Designing an antibody against a sigma-70 region 4 protein

One tyrosine on a target helix lies against two leucines and an arginine of the starting antibody. It belongs to an RNA polymerase sigma-70 region 4 domain-containing protein from Poribacteria bacterium. All structures and shifts in binding here come from computation, not experiment.

Target: MTDSTTTRLAEADETMAHVKQAVAELSPKQKQVFILRYYQDLALREIGEVMGLQIGTIKSHLFNALRNLRQLLADYVQI

Starting antibody Fv: VH: QVQLVQSGAEVKKPGSSVKVSCKASGGSSLLARISWVRQAPGQGLEWMGSIRRLTKSANYAQKFQGRVTITADESTSTAYMELSSLRSEDTAVYYCARNETGEEEHWGQGTLVTVSS VL: DIQMTQSPSSVSASVGDRVTITCRASQGIDTLLNWYQQKPGKAPKLLIYAGTTRSSGVPSRFSGSGSGTDFTLTISSLQPEDFATYYCQQDYERWTFGQGTKVEIK

This is the structural model for those sequences.
């Protein structure tokens, strides 16, 4: 691996560490909905079944999670 | 301004494989999903599968499970779709599309793949 | 897979006409339905998402309605640039598209 390739891999790892930290700062409901949606790729219906929530409530949690993550990660990555 | 630029048209023989690329220029959300949709001549749209940028986890339509592989290379901002064991009915225009977390959606220009003997 | 059935397969209409396209899902999909417009030789363009919400830049003559299994795309006053094929697509569980409705301007 060249030095430039090694630098890109280290920067990617650092970015993902910041993302992980930002996700940890979300409220419990926001965090759970975000993880189910974007890490586990569940459909909104499936998230509703897992959490016992209506689709409208799930959308509200996602909206707030994304808004918070955009603020927390503004200097690191686009959400 | 986001643009998705796909690789050029290809002519393939039955039984071979094709790998189509989709390169993004401009910013892209870490949460973006890249989807692959094909359209045979004179026919409708058919979803093949997608990959989430965040996890690089791919999902495939049941019809294509086992024949399609979708990958992404973050260092080049490029997604790939490889379809194996090609048949004449795989002749189609193959599109990539990127969905962001909001209402934004961008499509590539399409890649014609012709499968003929 | 969730099957999406569009009706009609094609329609011929004059400029200014009201055009209605319907889409039926094989099972309930809540409001998670999108509408696309595709002109010959071009990639599809998202018109409506989540059943009723217009994508940015889409003229107000396009409207979506429905929930559950039955959905409608309406073009309130057909314009010459609306000649295209329209597809519904469910986003409830993966993606499946309707077979398309060709709108021809006469």
């Amino acid at each position: 691996m060249t030095d430039s390739t090694t630098t890109r891999l280290a920067e990617a790892d650092e970015t993902m560490a910041h993302v992980k930290q930002a996700v940890a700062e979300l409220s419990p409901k926001q965090k759970q909905v975000f993880i189910l949606r974007y890490y586990q790729d569940l459909a909104l219906r499936e998230i509703g079944e897992v959490m016992g929530l209506q689709i409208g409530t799930i959308k509200s949690h996602l909206f707030n999670a994304l808004r918070n993550l955009r603020q927390l990660l503004a200097d690191y990555v686009q959400i | 301004q986001v643009q998705l630029v796909q690789s050029g048209a290809e002519v393939k023989k039955p039984g071979s494989s094709v790998k189509v690329s989709c390169k993004a220029s401009g910013g892209s959300s870490l949460l973006a999903r890249i989807s692959w949709v094909r359209q045979a001549p004179g026919q409708g749209l058919e979803w093949m599968g997608s990959i989430r940028r965040l996890t690089k986890s791919a999902n495939y339509a049941q019809k294509f499970q086992g024949r399609v592989t979708i990958t992404a290379d973050e260092s080049t901002s490029t997604a790939y779709m490889e379809l194996s064991s090609l048949r004449s009915e795989d002749t189609a225009v193959y599109y990539c599309a990127r969905n962001e977390t909001g209402e934004e959606e961008h499509w590539g220009q399409g890649t014609l793949v012709t499968v003929s003997s | 897979d969730i099957q999406m059935t569009q009706s009609p397969s094609s329609v011929s209409a004059s400029v200014g006409d009201r055009v209605t396209i319907t889409c039926r899902a094989s099972q309930g999909i809540d409001t998670l339905l999108n509408w696309y417009q595709q002109k010959p030789g071009k990639a599809p363009k998202l018109l409506i998402y989540a059943g009723t919400t217009r994508s940015s830049g889409v003229p107000s003559r396009f409207s979506g309605s429905g929930s559950g299994t039955d959905f409608t795309l309406t073009i309130s006053s057909l314009q010459p640039e609306d000649f295209a094929t329209y597809y519904c697509q469910q986003d409830y569980e993966r993606w499946t598209f309707g077979q398309g409705t060709k709108v021809e301007i006469k």

Antibody residues are marked HC (heavy chain) or LC (light chain) and numbered sequentially along each chain. Unmarked residues are the target's. Each mutant is built on and compared with the incumbent, the best design so far.

1. Problem: What does HC L30→F + LC Y92→R do in CDR-H1 and CDR-L3? Solution: The mutant is predicted to bind much more weakly. Phenylalanine keeps V19 and V77 but trades I79 for M16. The new arginine gives up the tyrosine's packing on R45, perhaps because the two positive charges repel.

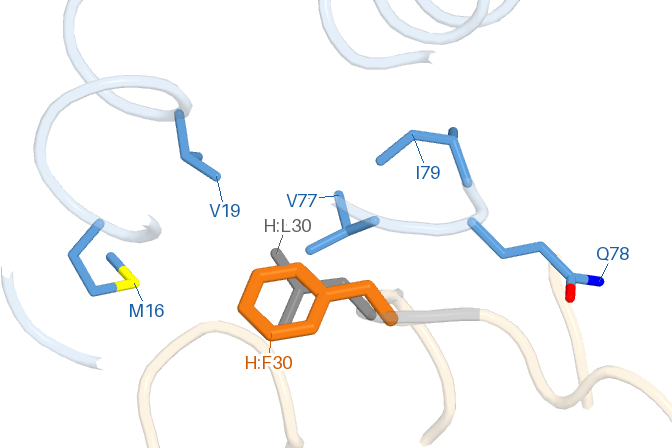
HC L30→F, with the old side chain gray, the new one orange, and target M16, V19, V77, Q78 and I79 blue. Throughout, dashed lines are the polar contacts of just the one model drawn; the description keeps to bonds found in a majority of the models.

2. Problem: How does HC L30→V + HC L31→F fare in CDR-H1? Solution: Predicted binding is far weaker, and no reliable pose emerges. The original leucines cover a greasy patch of V19, F34, Y38, V77 and I79, so shape may matter there as well as hydrophobicity.

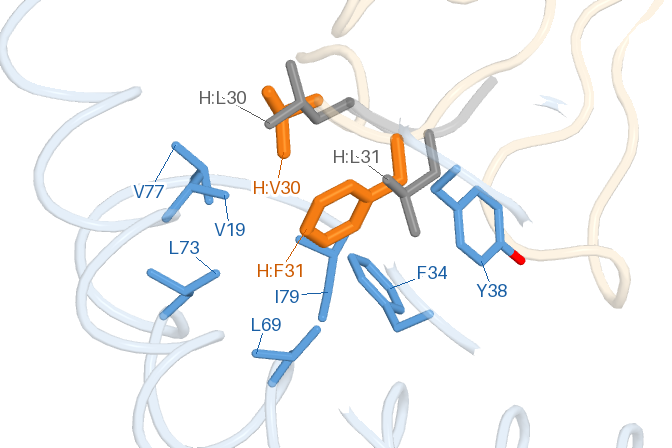
HC L30→V + HC L31→F with target V19, F34, Y38 and I79.

3. Problem: What about HC T55→I in CDR-H2 + LC Y92→F? Solution: This pair is expected to bind much more weakly. Isoleucine keeps Y39 and adds Q40, while phenylalanine keeps R45 and adds I55. Both changes remove a hydroxyl, but the contacts do not explain the loss.

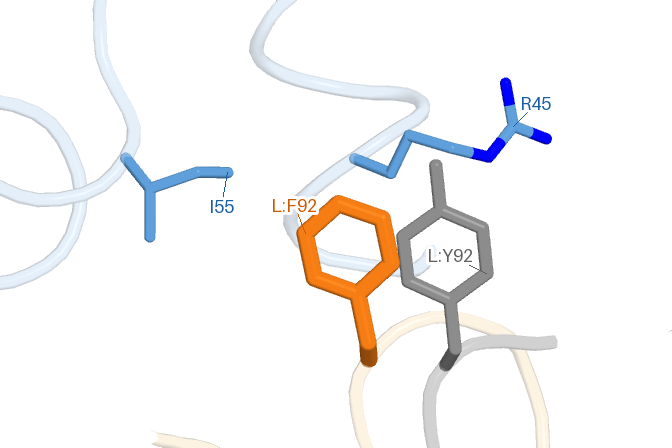
LC Y92→F with target R45 and I55.

4. Problem: What follows from HC G27→D + LC L32→F, in each chain's first CDR? Solution: Much weaker binding is predicted. Aspartate only grazes Q78, as glycine did, and phenylalanine still rests on L44. However, HC T101 loses L66 and LC D30 loses I55, suggesting that added bulk disturbs packing elsewhere.

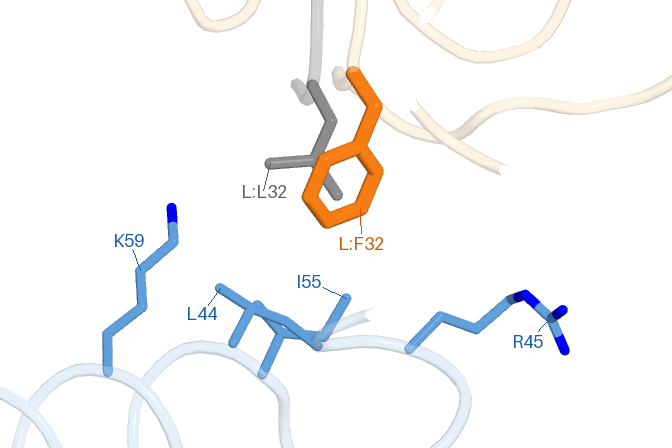
LC L32→F with target L44, R45, I55 and K59.

5. Problem: How do CDR-H1 and CDR-H2 take HC S29→T + HC R52→Y? Solution: The mutant is predicted to bind far more weakly. Tyrosine hydrogen-bonds to R37 and removes a close pairing of positive charges, but forfeits arginine's salt bridge to D41, which may be worth more. Threonine makes no lasting contact, and neighboring HC L30 loses its backbone hydrogen bond to Q78.

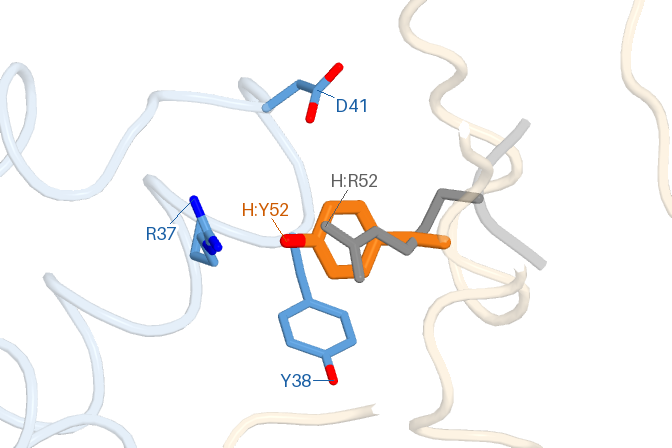
HC R52→Y with target R37, Y38 and D41.

6. Problem: What happens with HC L31→Q + LC D30→G, the latter in CDR-L1? Solution: Computed binding is much weaker, with no dependable pose. Polar glutamine plausibly suits F34, Y38 and I79 less than leucine does, and glycine has no side chain to lay against I55.

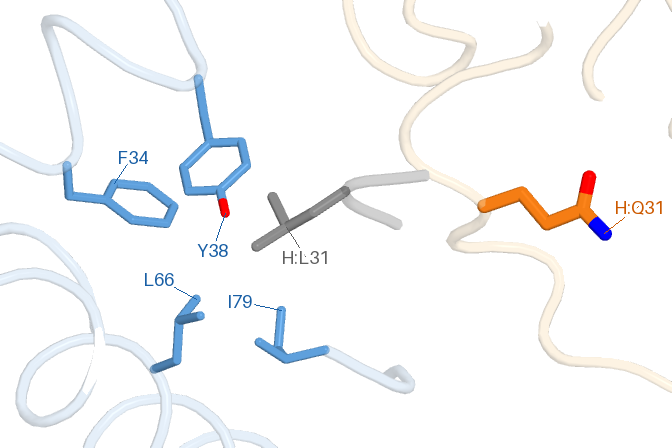
HC L31→Q, overlaid on the incumbent's pose, with target F34, Y38, L66 and I79.

7. Problem: Where does HC T55→M + LC D30→L lead? Solution: It is predicted to bind more weakly. Methionine reaches D41 as well as Y39, and leucine keeps aspartate's contact with I55. The antibody shifts, though, and HC T101 in CDR-H3 loses both L66 and its hydrogen bond to R70, a possible source of the cost.

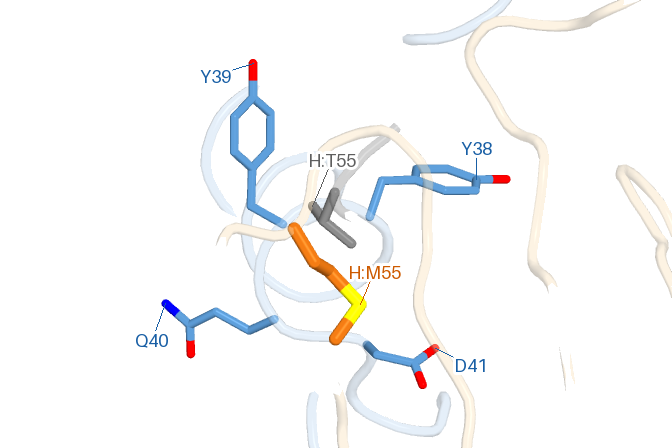
HC T55→M with target Y38, Y39, Q40 and D41.

8. Problem: What does HC S29→D + HC L31→F bring to CDR-H1? Solution: The prediction is far weaker binding, and the antibody cannot be placed with confidence. The serine only brushed Q78 and I79, whereas the leucine sat against F34, Y38 and I79. A rigid ring may fit poorly there, though the new charge could also contribute.

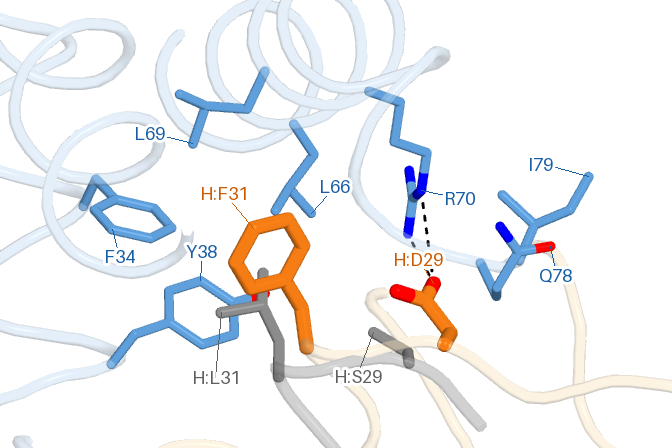
HC S29→D + HC L31→F with target F34, Y38, Q78 and I79.

9. Problem: How does LC E93→D + LC R94→Y fare in CDR-L3? Solution: The mutant is predicted to bind more tightly and becomes the incumbent, carrying both changes forward. The shorter acid keeps the salt bridge to R45 and now packs against it, though it remains near negative E46. Where arginine had no stable partner, tyrosine lies on A43 and E46 and hydrogen-bonds to E46. HC N59 and LC Y92 also gain hydrogen bonds to the backbones of D41 and R45, respectively. Either change could underlie the closer fit.

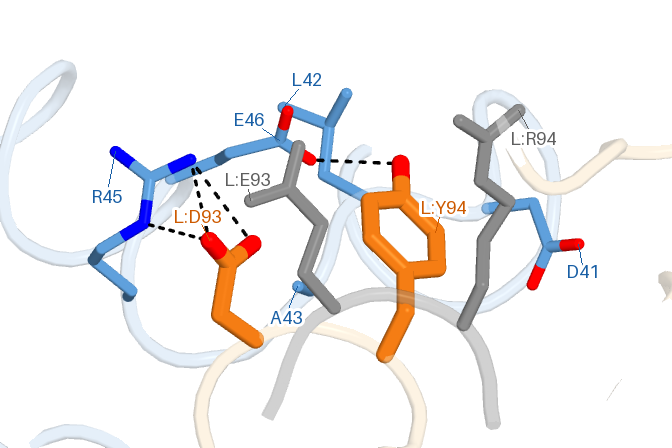
LC E93→D + LC R94→Y with target A43, R45 and E46.

10. Problem: What comes of HC S28→L + HC T101→G, in CDR-H1 and CDR-H3? Solution: Modelled binding is much weaker. Glycine surrenders threonine's packing on Y38 and L66 and its hydrogen bond to R70, probably a costly loss. Leucine, replacing a serine that skimmed Q78, finds no steady partner.

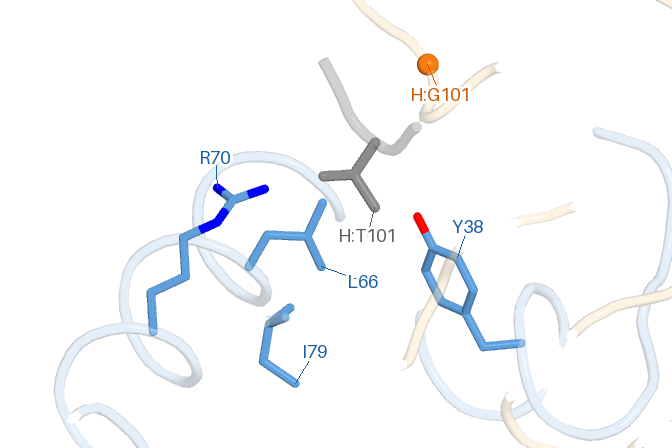
HC T101→G with target Y38, L66, R70 and I79.

11. Problem: How does CDR-H1 respond to HC L31→W + HC R33→K? Solution: This mutant is predicted to bind far more weakly. Tryptophan adds L66, L69 and L73 to leucine's contacts, and lysine gains a salt bridge to D41. Yet HC L30 loses V77, and HC T101 loses L66 and R70. The large ring may win its contacts by displacing its neighbors.

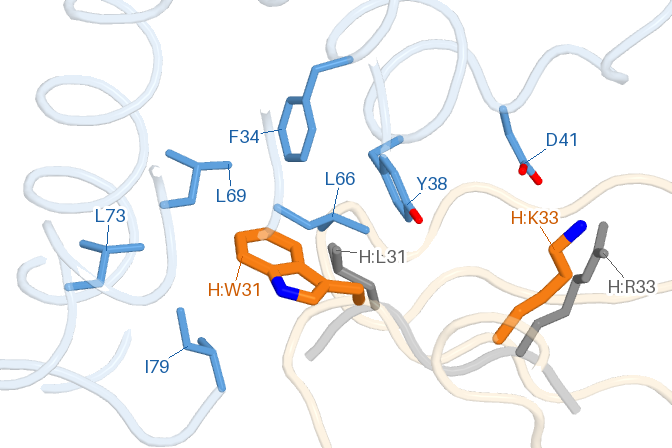
HC L31→W + HC R33→K with target F34, Y38, D41, L66, L69 and L73.

12. Problem: What does HC L54→I + HC A58→T do in CDR-H2? Solution: Tighter binding is predicted, so both changes enter the incumbent. Isoleucine keeps M16 and Y39 but releases Y38, and threonine, like alanine, has no consistent target contact. Nearby, HC R52 gains a hydrogen bond to the backbone of R37, as do HC T55 and HC S57 to that of Y39. One or both of the new beta-branched residues may settle the loop against the helix end.

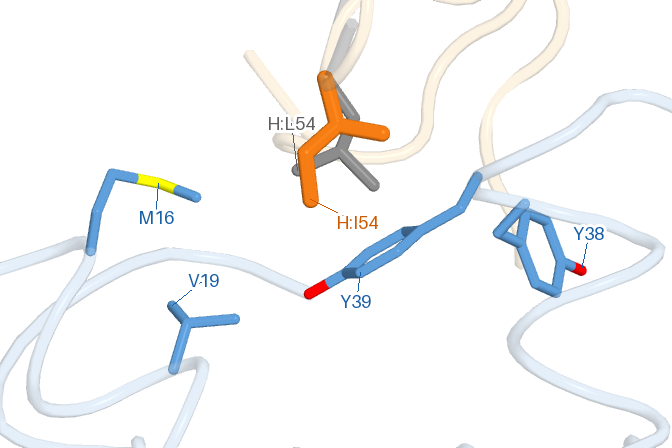
HC L54→I with target M16, V19, Y38 and Y39.

13. Problem: What about HC R33→K + LC Y92→M? Solution: The pair is expected to bind much more weakly. In this incumbent HC R33 forms a salt bridge to D41, which lysine hardly reaches. Methionine loses tyrosine's packing on R45 and I55 and its backbone hydrogen bond to R45, suggesting that a flexible chain is a poor substitute.

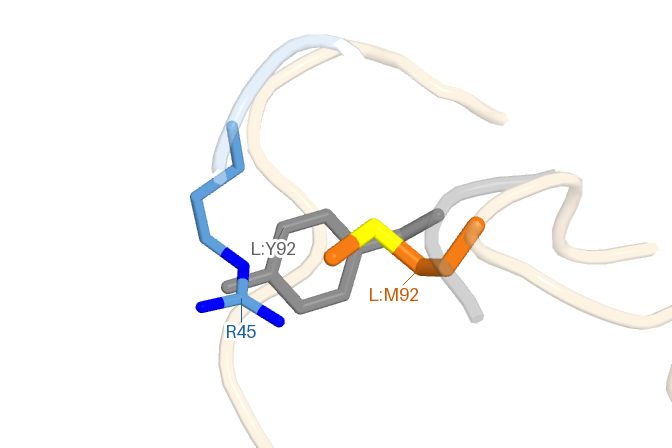
LC Y92→M with target R45, the incumbent overlaid on the mutant's pose.

14. Problem: What is the effect of HC S50→D in CDR-H2 + LC D30→Y? Solution: Binding is predicted to be far weaker, and the pose is uncertain. The serine lay at the edge of D41, so an acid there may be repelled. Tyrosine may also be too large for aspartate's place beside I55.

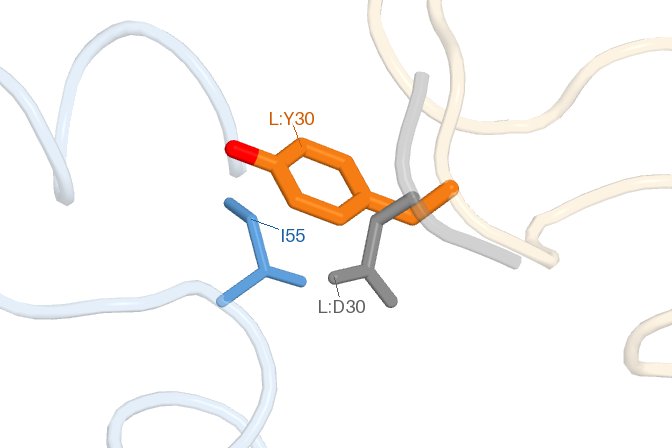
LC D30→Y with target I55.

15. Problem: How does HC R52→F + HC T101→L turn out? Solution: It is predicted to bind much more weakly. Phenylalanine touches R37, Y38 and D41 but cannot supply arginine's salt bridge or hydrogen bond. Leucine meets L62 and F63 instead of threonine's Y38 and L66, and bonds to R70 through its backbone. Greasy contacts seem not to repay the lost polar ones.

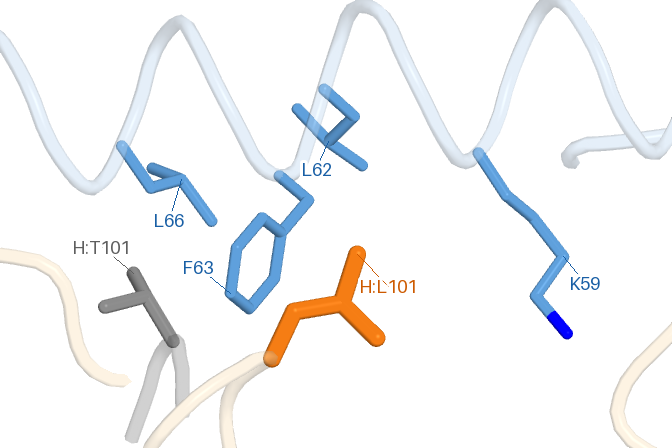
HC T101→L with target K59, L62, F63 and L66, the incumbent overlaid on the mutant's pose.

16. Problem: What happens with HC L31→W + LC Y92→T? Solution: Far weaker binding is computed, without a trustworthy pose. Tryptophan may crowd leucine's spot by F34 and Y38, while threonine is probably too short to span R45 and I55 as tyrosine does.

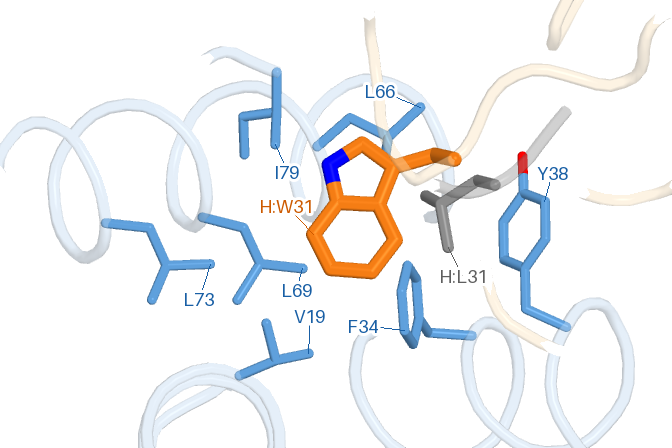
HC L31→W with target F34, Y38, L66 and I79.

17. Problem: Where does HC R52→D + LC D30→P lead? Solution: The mutant is predicted to bind much more weakly and settles into no clear pose. Reversing the charge would turn attraction to D41 into repulsion, perhaps outweighing any pull toward R37. Proline could also distort CDR-L1 near I55.

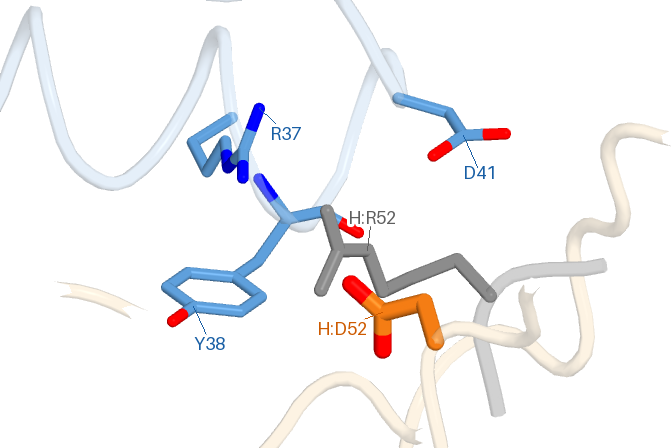
HC R52→D with target R37, Y38 and D41.

18. Problem: What does HC L30→F + LC D91→N do in CDR-H1 and CDR-L3? Solution: Predicted binding is far weaker. Phenylalanine adds M16 and V19 to leucine's contact with V77, and asparagine loses a faint touch on L44. Meanwhile HC S29, HC R52 and HC S57 lose hydrogen bonds to the target backbone, which may outweigh the extra packing.

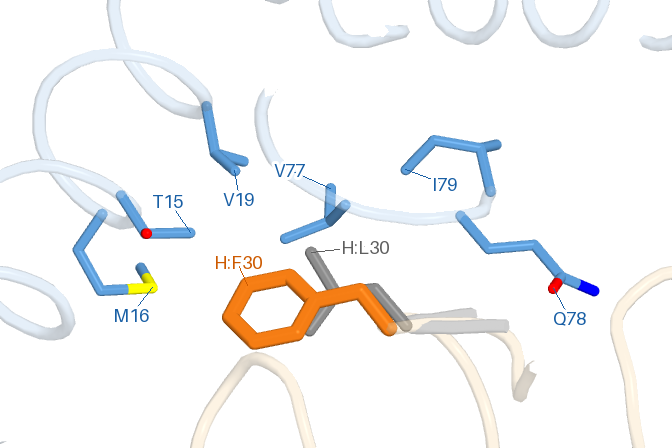
HC L30→F with target M16, V19, V77 and Q78.

The best design overall is mutant 12, which carries HC L54→I + HC A58→T + LC E93→D + LC R94→Y. It is predicted to bind much more tightly than the starting antibody, with a confidently modelled interface.

Final Fv: VH: QVQLVQSGAEVKKPGSSVKVSCKASGGSSLLARISWVRQAPGQGLEWMGSIRRITKSTNYAQKFQGRVTITADESTSTAYMELSSLRSEDTAVYYCARNETGEEEHWGQGTLVTVSS VL: DIQMTQSPSSVSASVGDRVTITCRASQGIDTLLNWYQQKPGKAPKLLIYAGTTRSSGVPSRFSGSGSGTDFTLTISSLQPEDFATYYCQQDYDYWTFGQGTKVEIK

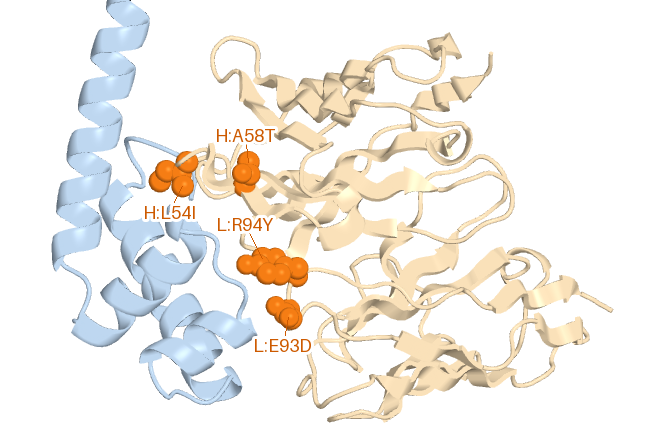
The whole final complex, with the target pale blue, the antibody pale orange, and side chains that differ from the start as orange spheres.

What does this target want? Every mutant pairs two changes, so preferences at single positions are inferences. On the hydrophobic patch of F34, Y38, V77 and I79, the predictions favor leucines at HC 30 and HC 31. Beside it they favor small, polar HC T101, which packs against Y38 and L66 while hydrogen-bonding to R70. Around D41 they favor arginines at HC 33 and HC 52, despite nearby R37, and a CDR-H2 bearing HC I54 and HC T58 that hydrogen-bonds to the target backbone.

On the light chain, the predictions favor LC D30 and LC L32 against I55, tyrosine at LC 92 against R45, and the pairing of a short acid at LC 93 for R45 with tyrosine at LC 94 for A43 and E46. They argue against aromatic bulk at HC 30 or HC 31, against removing the positive charge facing D41, and against adding packing at the expense of existing hydrogen bonds.